Designing a minibinder against an Mrr domain from Catenulispora

The target is a Catenulispora protein containing a type IV restriction endonuclease Mrr domain, and the sequence used may cover only one domain of it.

Target sequence: MSDALMWSPNNGSGSEATVVEVFSKWLAEQGWELTRLPAHGDYPDIDARHPDGRRLVVEAKGFTRDSSTDLDAGYGQLLRRMKGEPATTYALVVAGTVVRFAQRVPSEVRSALGISLYTVDFTGKVALVDGSPL

The starting binder, 77 residues long: MTKEELNEILESLKKVVEKLFEKYPEEKAEESIEEALYLFRELLPGLPEEIKKEFDEAAKKIIKEGYAKKIAREAAQ

The predicted pose of the binder on its target:
């Protein structure tokens, strides 16, 4: 595992870009094909498709000065993208240091919305907090 | 926001409300529904205030219907 892929204290406090990079690699290792997204525009942080026909739409959040507001925005972004598309599921992926802000929304509500919650810890390990495993 | 987009949002809320009433006792379901309403009403980008009023009226009906389904389901147990 290269130093560029490791989540460490020297990588900063779990930036959104690092969360996206780690989760994207984890998805690719499980056979998900990542949609190339334009650098600009209103796109999810990750849009992935599996050869079995499934689609995964992900919003990622890292540590920031106002993580509470950023996590709320992540939920809003997912809600707006929920258009009832077939075989599509949703995830919120967060740095472990800010997971408590995502958990201000009760797990019952995430489950009813079909939103899985994942963390990326300081070692770059992906863990499912709650929701449907891939 | 278009009327079609509002209807899609309301269908999502309906599914959430029905799931919460199915899974949890009345008090817990009502608490979770309040959190879900907050997410849909306040956190969903692009809901102007006039649309929020229309959302609120439709949401009340959704909740009443979901509760009625819960009561009917429990009476059949």
């Amino acid at each position: 595992m290269s130093d560029a892929l490791m989540w460490s204290p020297n990588n900063g406090s779990g930036s959104e870009a690092t969360v996206v990079e780690v989760f994207s690699k984890w998805l690719a290792e499980q056979g998900w094909e990542l949609t190339r997204l334009p650098a600009h525009g209103d796109y999810p942080d990750i849009d992935a498709r599996h050869p079995d026909g499934r689609r995964l739409v992900v919003e990622a959040k890292g540590f920031t000065r106002d993580s509470s507001t950023d996590l709320d925005a992540g939920y809003g972004q997912l809600l707006r993208r929920m258009k009832g598309e077939p075989a599509t599921t949703y995830a919120l992926v967060v740095a472990g240091t800010v997971v408590r802000f995502a958990q201000r929304v009760p797990s019952e509500v995430r489950s009813a919305l079909g939103i899985s919650l994942y963390t990326v810890d300081f070692t770059g390990k992906v863990a499912l907090v709650d929701g449907s495993p891939l | 926001m278009t009327k079609e987009e509002l209807n899609e949002i309301l269908e999502s809320l309906k599914k959430v409300v029905e799931k919460l009433f199915e899974k949890y006792p009345e008090e817990k379901a009502e608490e979770s529904i309040e959190e879900a309403l907050y997410l849909f009403r306040e956190l969903l980008p692009g809901l102007p205030e006039e649309i929020k009023k229309e959302f609120d009226e439709a949401a009340k009906k959704i909740i009443k219907e979901g509760y009625a389904k819960k009561i009917a389901r429990e009476a059949a147990q």

The site comprises a target helix running from Thr69 to Arg81, the loop after it, and a second, largely helical stretch from Arg104 to Leu113. All structures and changes in binding here are computed, not measured. Each mutant is built from, and compared with, the best design so far, called the incumbent.

The first edit is lysine 15 to valine, on the binder's first helix, where the lysine makes no lasting target contact. This mutant is predicted to underperform the incumbent, still the starting design. It has no reliable pose, so contacts cannot explain why.

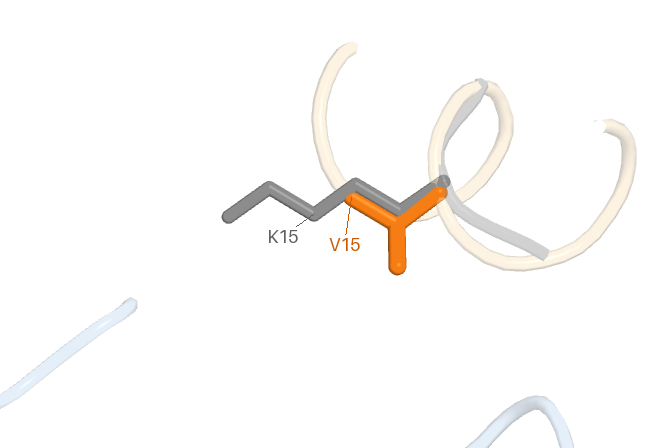
Lysine 15 to valine on the earlier pose, with old side chains gray, new ones orange and target residues blue, though none is near enough to draw here. Dashes in these pictures mark polar contacts in a single prediction; the text counts only contacts that most of the models share.

On the second helix, binder Glu35 rests against target Pro106. If the binder takes on glutamate 35 to histidine, its predicted engagement is preserved. Histidine touches the same proline and apparently adds little.

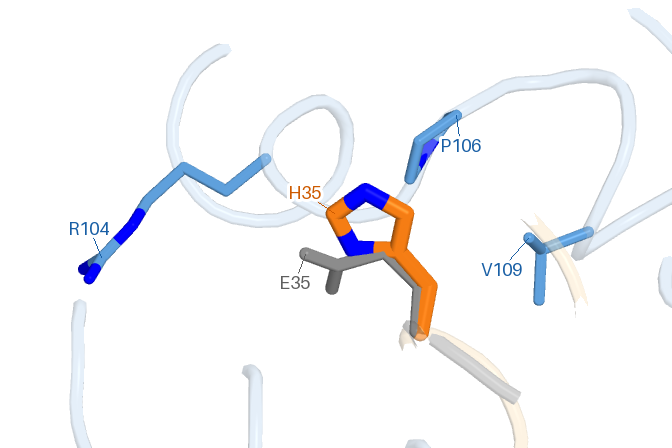
Glutamate 35 to histidine, with target Arg104, Pro106 and Val109.

Consider lysine 15 to valine together with glutamate 42 to methionine, on the second helix; neither old residue holds a steady contact. Predicted affinity rises greatly, and this mutant becomes the incumbent. The pose shifts: Val15 meets target Met82 and Lys83, Met42 meets target Asp72, and binder Glu8 and Ser12 hydrogen-bond to target Lys83 and Arg80 respectively. Removing a negative charge near Asp72 may help, but Met42 is never tested alone, so the credit belongs to the pair.

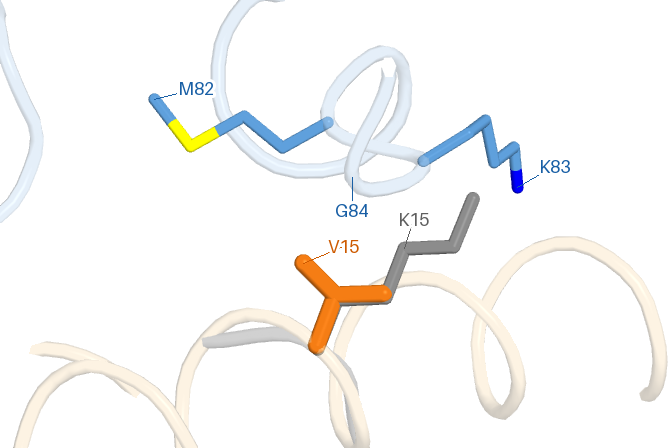
Lysine 15 to valine, with the old binder laid onto the new pose, near target Met82, Lys83 and Gly84.

Next come leucine 39 to asparagine and leucine 43 to phenylalanine, both on the second helix. Leu39 lies against target Asp72, Tyr75, Leu79 and Val105, and Leu43 against Gly76, Gln77 and Arg80. The mutant is predicted to fall far short of the incumbent, with no dependable pose. A polar amide may suit the greasy patch poorly, or the ring may crowd Gly76.

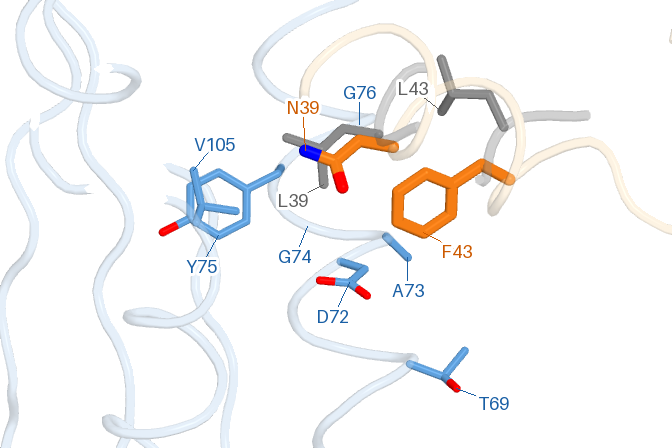
Leucine 39 to asparagine and leucine 43 to phenylalanine on the earlier pose, with target Asp72, Tyr75, Gly76 and Val105.

Binder Glu8, on the first helix, lies near target Asp42, forms a salt bridge with Arg80 and makes a backbone hydrogen bond with Lys83. With glutamate 8 to leucine and leucine 39 to tyrosine, at that same patch, predicted engagement is severely impaired. The pose is again uncertain; lost polar contacts or an oversized ring could be responsible.

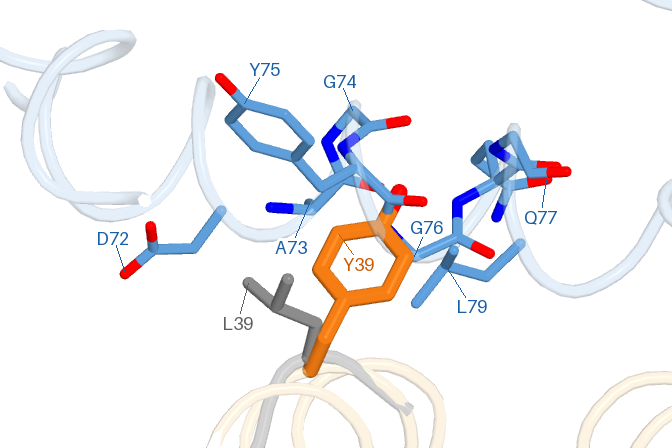
Leucine 39 to tyrosine on the earlier pose, with target Asp72, Tyr75, Gly76 and Leu79.

Consider glutamate 35 to tryptophan, where the glutamate now only grazes target Val105 and Pro106. Predicted affinity is greatly raised, giving a new incumbent. Tryptophan covers Val105, Pro106 and Val109, while the first helix gives up contacts with target Leu113. The broad indole probably buries nonpolar surface that glutamate, or the smaller histidine in the earlier pose, could not.

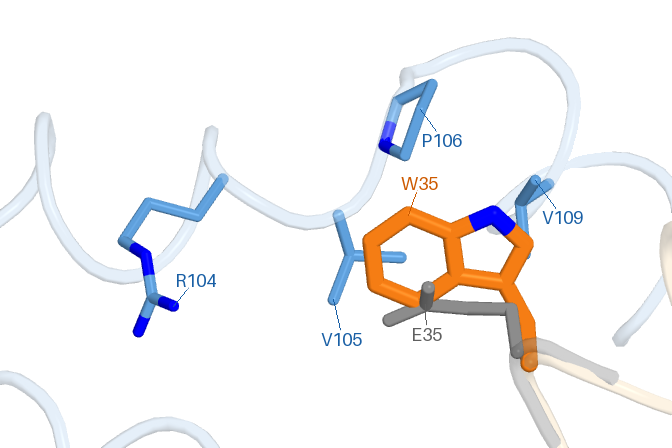
Glutamate 35 to tryptophan, with target Val105, Pro106 and Val109.

The next mutant carries lysine 28 to glutamate, at a second-helix position whose starting salt bridge with target Glu108 has lapsed. It is predicted to match the incumbent. Glutamate also stays clear of the target, so charge here seems unimportant.

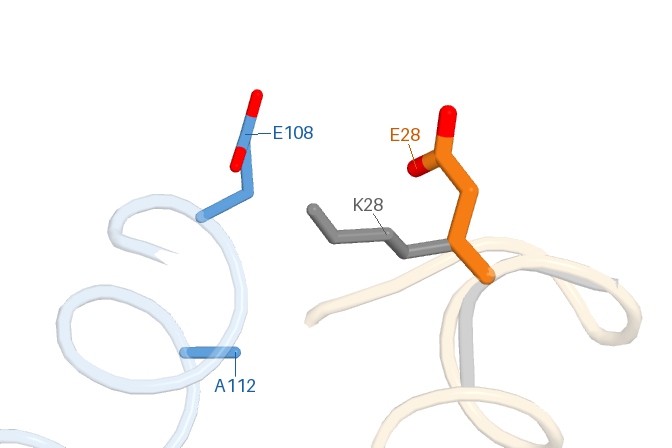
Lysine 28 to glutamate, with target Glu108 and Ala112.

If the binder takes on leucine 43 to proline, replacing the side chain over target Gly76, Gln77 and Arg80, predicted engagement is impaired. Proline touches Ala73, Gly76 and Arg80, and binder Glu8 loses its salt bridge. Lacking a backbone NH, proline may also distort the helix.

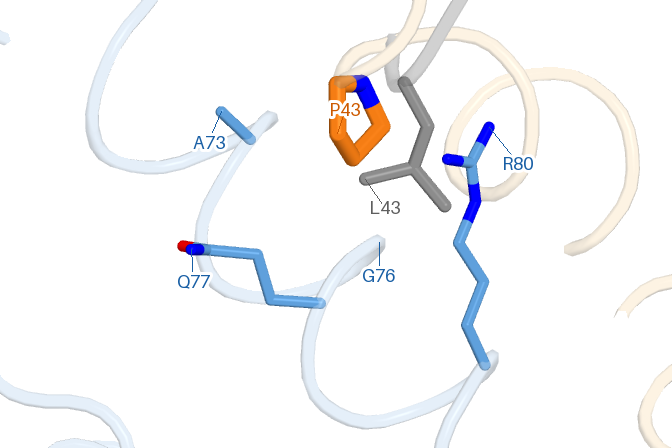
Leucine 43 to proline, with target Ala73, Gly76, Gln77 and Arg80.

Consider lysine 28 to arginine, again replacing a side chain without steady contact. Predicted affinity is essentially unchanged. Arginine only brushes target Glu108, consistent with a peripheral position.

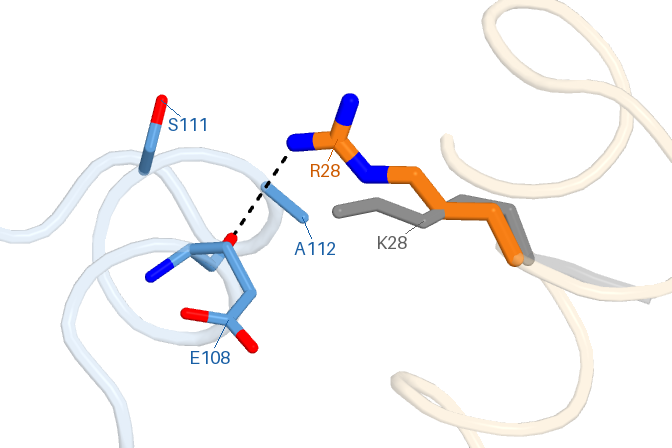
Lysine 28 to arginine, with target Glu108, Ser111 and Ala112.

Valine 15 to leucine comes paired with phenylalanine 40 to tryptophan. Val15 touches target Lys83, while Phe40, on the second helix, touches Leu79 and Arg80. The mutant is predicted to underperform the incumbent. Leu15 keeps its contact, but Trp40 retains only Leu79. Either larger side chain may fit less well.

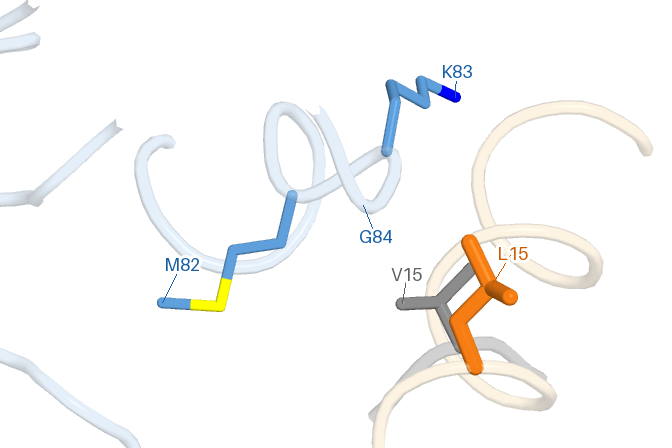
Valine 15 to leucine, with target Met82, Lys83 and Gly84.

With lysine 23 to glutamine, at a first-helix position lacking steady contact, engagement is expected to be preserved. Glutamine finds no partner either, which probably explains the indifference.

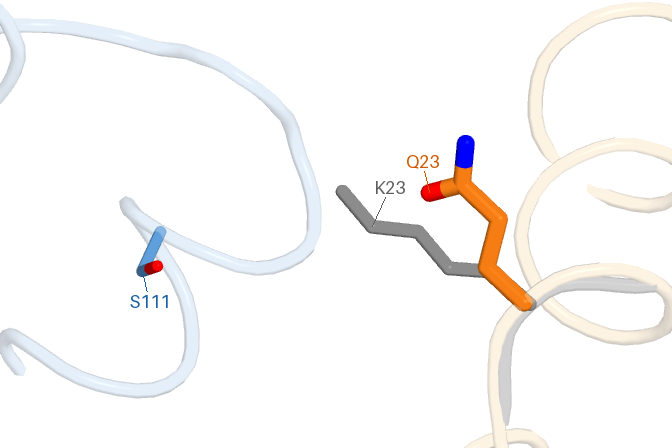
Lysine 23 to glutamine, with target Ser111.

Consider glutamate 11 to tyrosine and valine 16 to methionine, on the first helix. Glu11 skims target Lys83, and Val16 contacts Met82. Predicted affinity is neither raised nor lowered. Tyr11 leans on Lys83, Met16 switches to target Leu113, and binder Glu8 loses its salt bridge, so gains and losses may cancel.

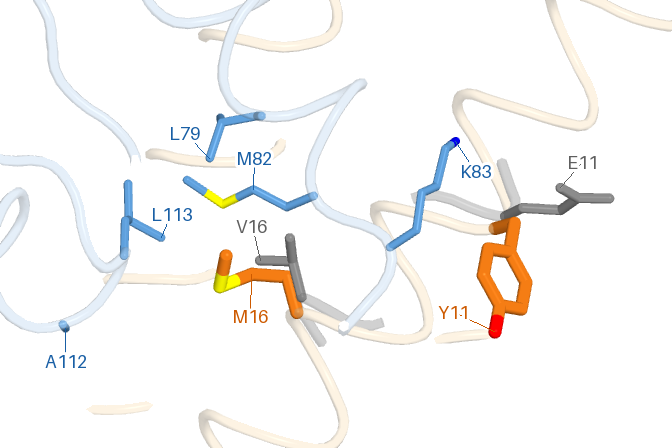
Valine 16 to methionine and glutamate 11 to tyrosine, with target Met82, Lys83 and Leu113.

Phenylalanine 40 to tyrosine adds a hydroxyl to the ring beside target Leu79 and Arg80. This mutant is predicted to match the incumbent. Tyrosine keeps both contacts and hydrogen-bonds to the Leu79 backbone. Binder Ser12 moves to that backbone too, abandoning its previous hydrogen bonds, which looks like an even trade.

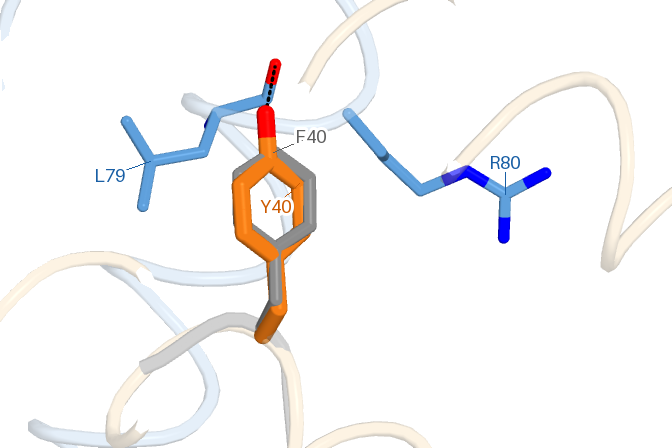
Phenylalanine 40 to tyrosine, with target Leu79 and Arg80.

Binder Leu47 sits in a loop without steady target contact. If the binder takes on leucine 47 to glutamate, predicted engagement is enhanced, and this becomes the incumbent. Glutamate makes no lasting contact either, and binder Glu8 loses its salt bridge, so the contacts do not explain the gain.

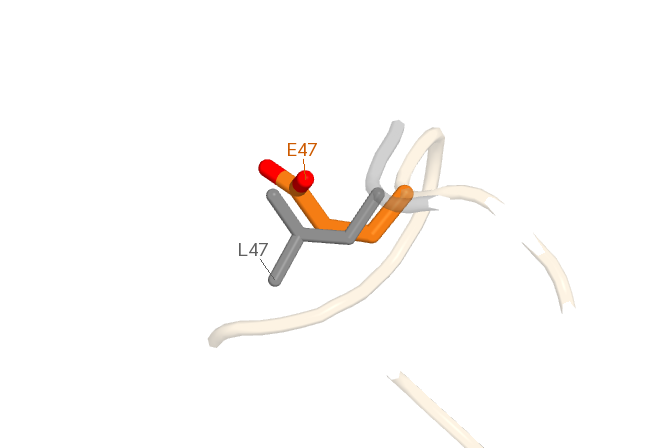
Leucine 47 to glutamate, with no target residue near enough to draw.

Consider valine 15 to alanine and leucine 39 to alanine, trimming the side chains that meet target Lys83 and the patch around Tyr75 and Leu79. Predicted affinity drops sharply. Ala15 loses contact, Ala39 reaches only Tyr75, and the first helix loses contacts with target Met82 and Lys83. Methyl groups probably leave gaps, though the two edits cannot be separated.

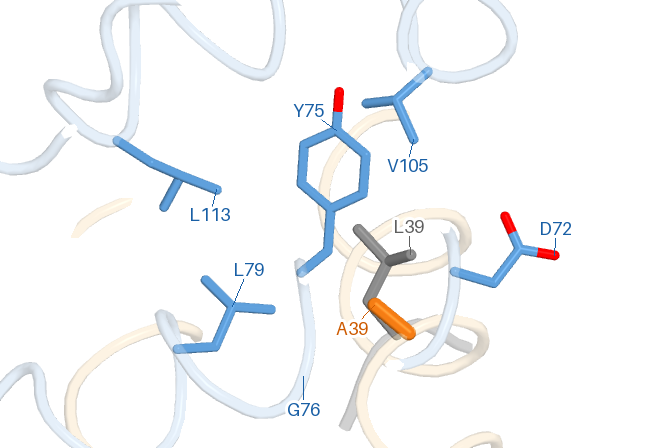
Leucine 39 to alanine, with target Asp72, Tyr75, Leu79 and Val105.

The next mutant carries serine 12 to tyrosine and leucine 20 to glutamine, on the first helix. Ser12 hydrogen-bonds to target Lys83 and the backbones of Arg80 and Met82, while Leu20 touches Ala112. It is predicted to underperform the incumbent by a wide margin. Gln20 stays by Ala112, but Tyr12 lies against target Leu79, Met82 and Leu113, bonding to the Leu113 backbone. The serine's hydrogen bonds are gone, perhaps because a ring cannot fit its niche.

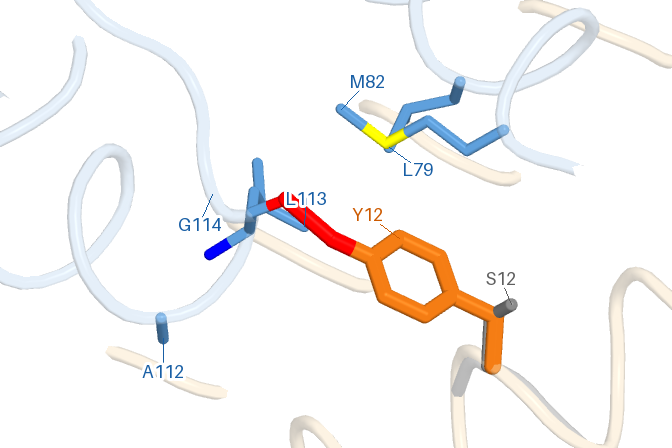
Serine 12 to tyrosine, with the old binder laid onto the new pose, near target Leu79, Met82 and Leu113.

With glutamate 5 to aspartate, shortening a first-helix side chain at the fringe of target Arg80, predicted engagement is preserved. Aspartate keeps the charge and the glancing contact, so little seems to change.

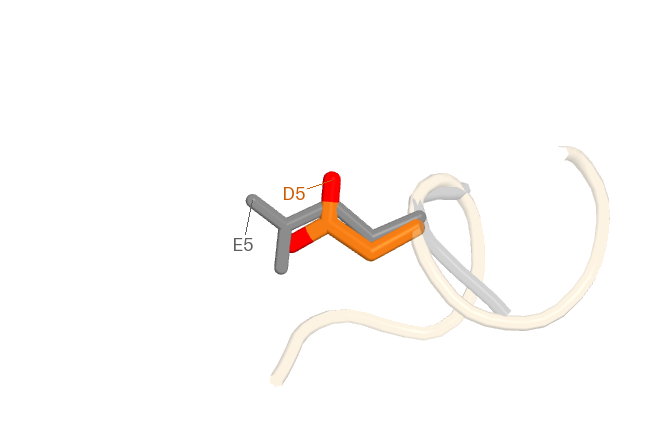
Glutamate 5 to aspartate, with no target residue near enough to draw.

Consider leucine 20 to glutamine alone, beside target Ala112. Predicted affinity stays about level. Glutamine hydrogen-bonds to the Ala112 backbone and touches Leu113, and binder Glu8 regains its salt bridge. This tolerance points to Tyr12 as the likely cause of the earlier pair's loss.

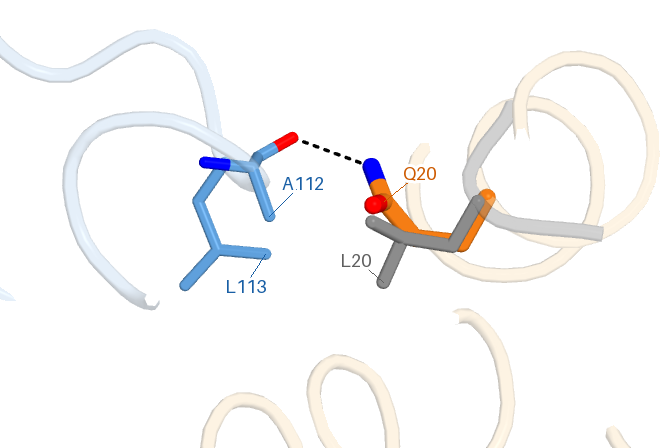
Leucine 20 to glutamine, with target Ala112 and Leu113.

The best design carries lysine 15 to valine, glutamate 35 to tryptophan, glutamate 42 to methionine and leucine 47 to glutamate. It is predicted to bind far better than the starting binder, with a confidently modelled interface.

Final sequence: MTKEELNEILESLKVVVEKLFEKYPEEKAEESIEWALYLFRMLLPGEPEEIKKEFDEAAKKIIKEGYAKKIAREAAQ

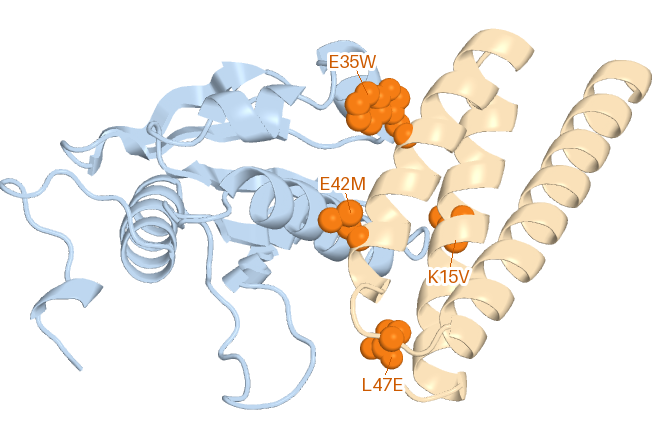
The final complex, with the target pale blue, the binder pale orange and side chains changed from the start as orange spheres.

The predictions favor a binder whose second helix presents nonpolar side chains: tryptophan at 35 over target Val105, Pro106 and Val109, leucine at 39 against Tyr75 and Leu79, phenylalanine or tyrosine at 40, and leucine at 43 over Gly76. They favor Met42 beside target Asp72 in combination with Val15 beside Lys83, and a small hydrogen-bonding serine at 12 against target Arg80, Met82 and Lys83. Glutamate at 47 helps for unclear reasons, while binder positions 5, 20, 23 and 28 tolerate the polar edits tried. The predictions argue against proline at 43, a bulky ring at 12 and, on evidence from paired edits only, replacing Leu39 with something smaller, polar or aromatic.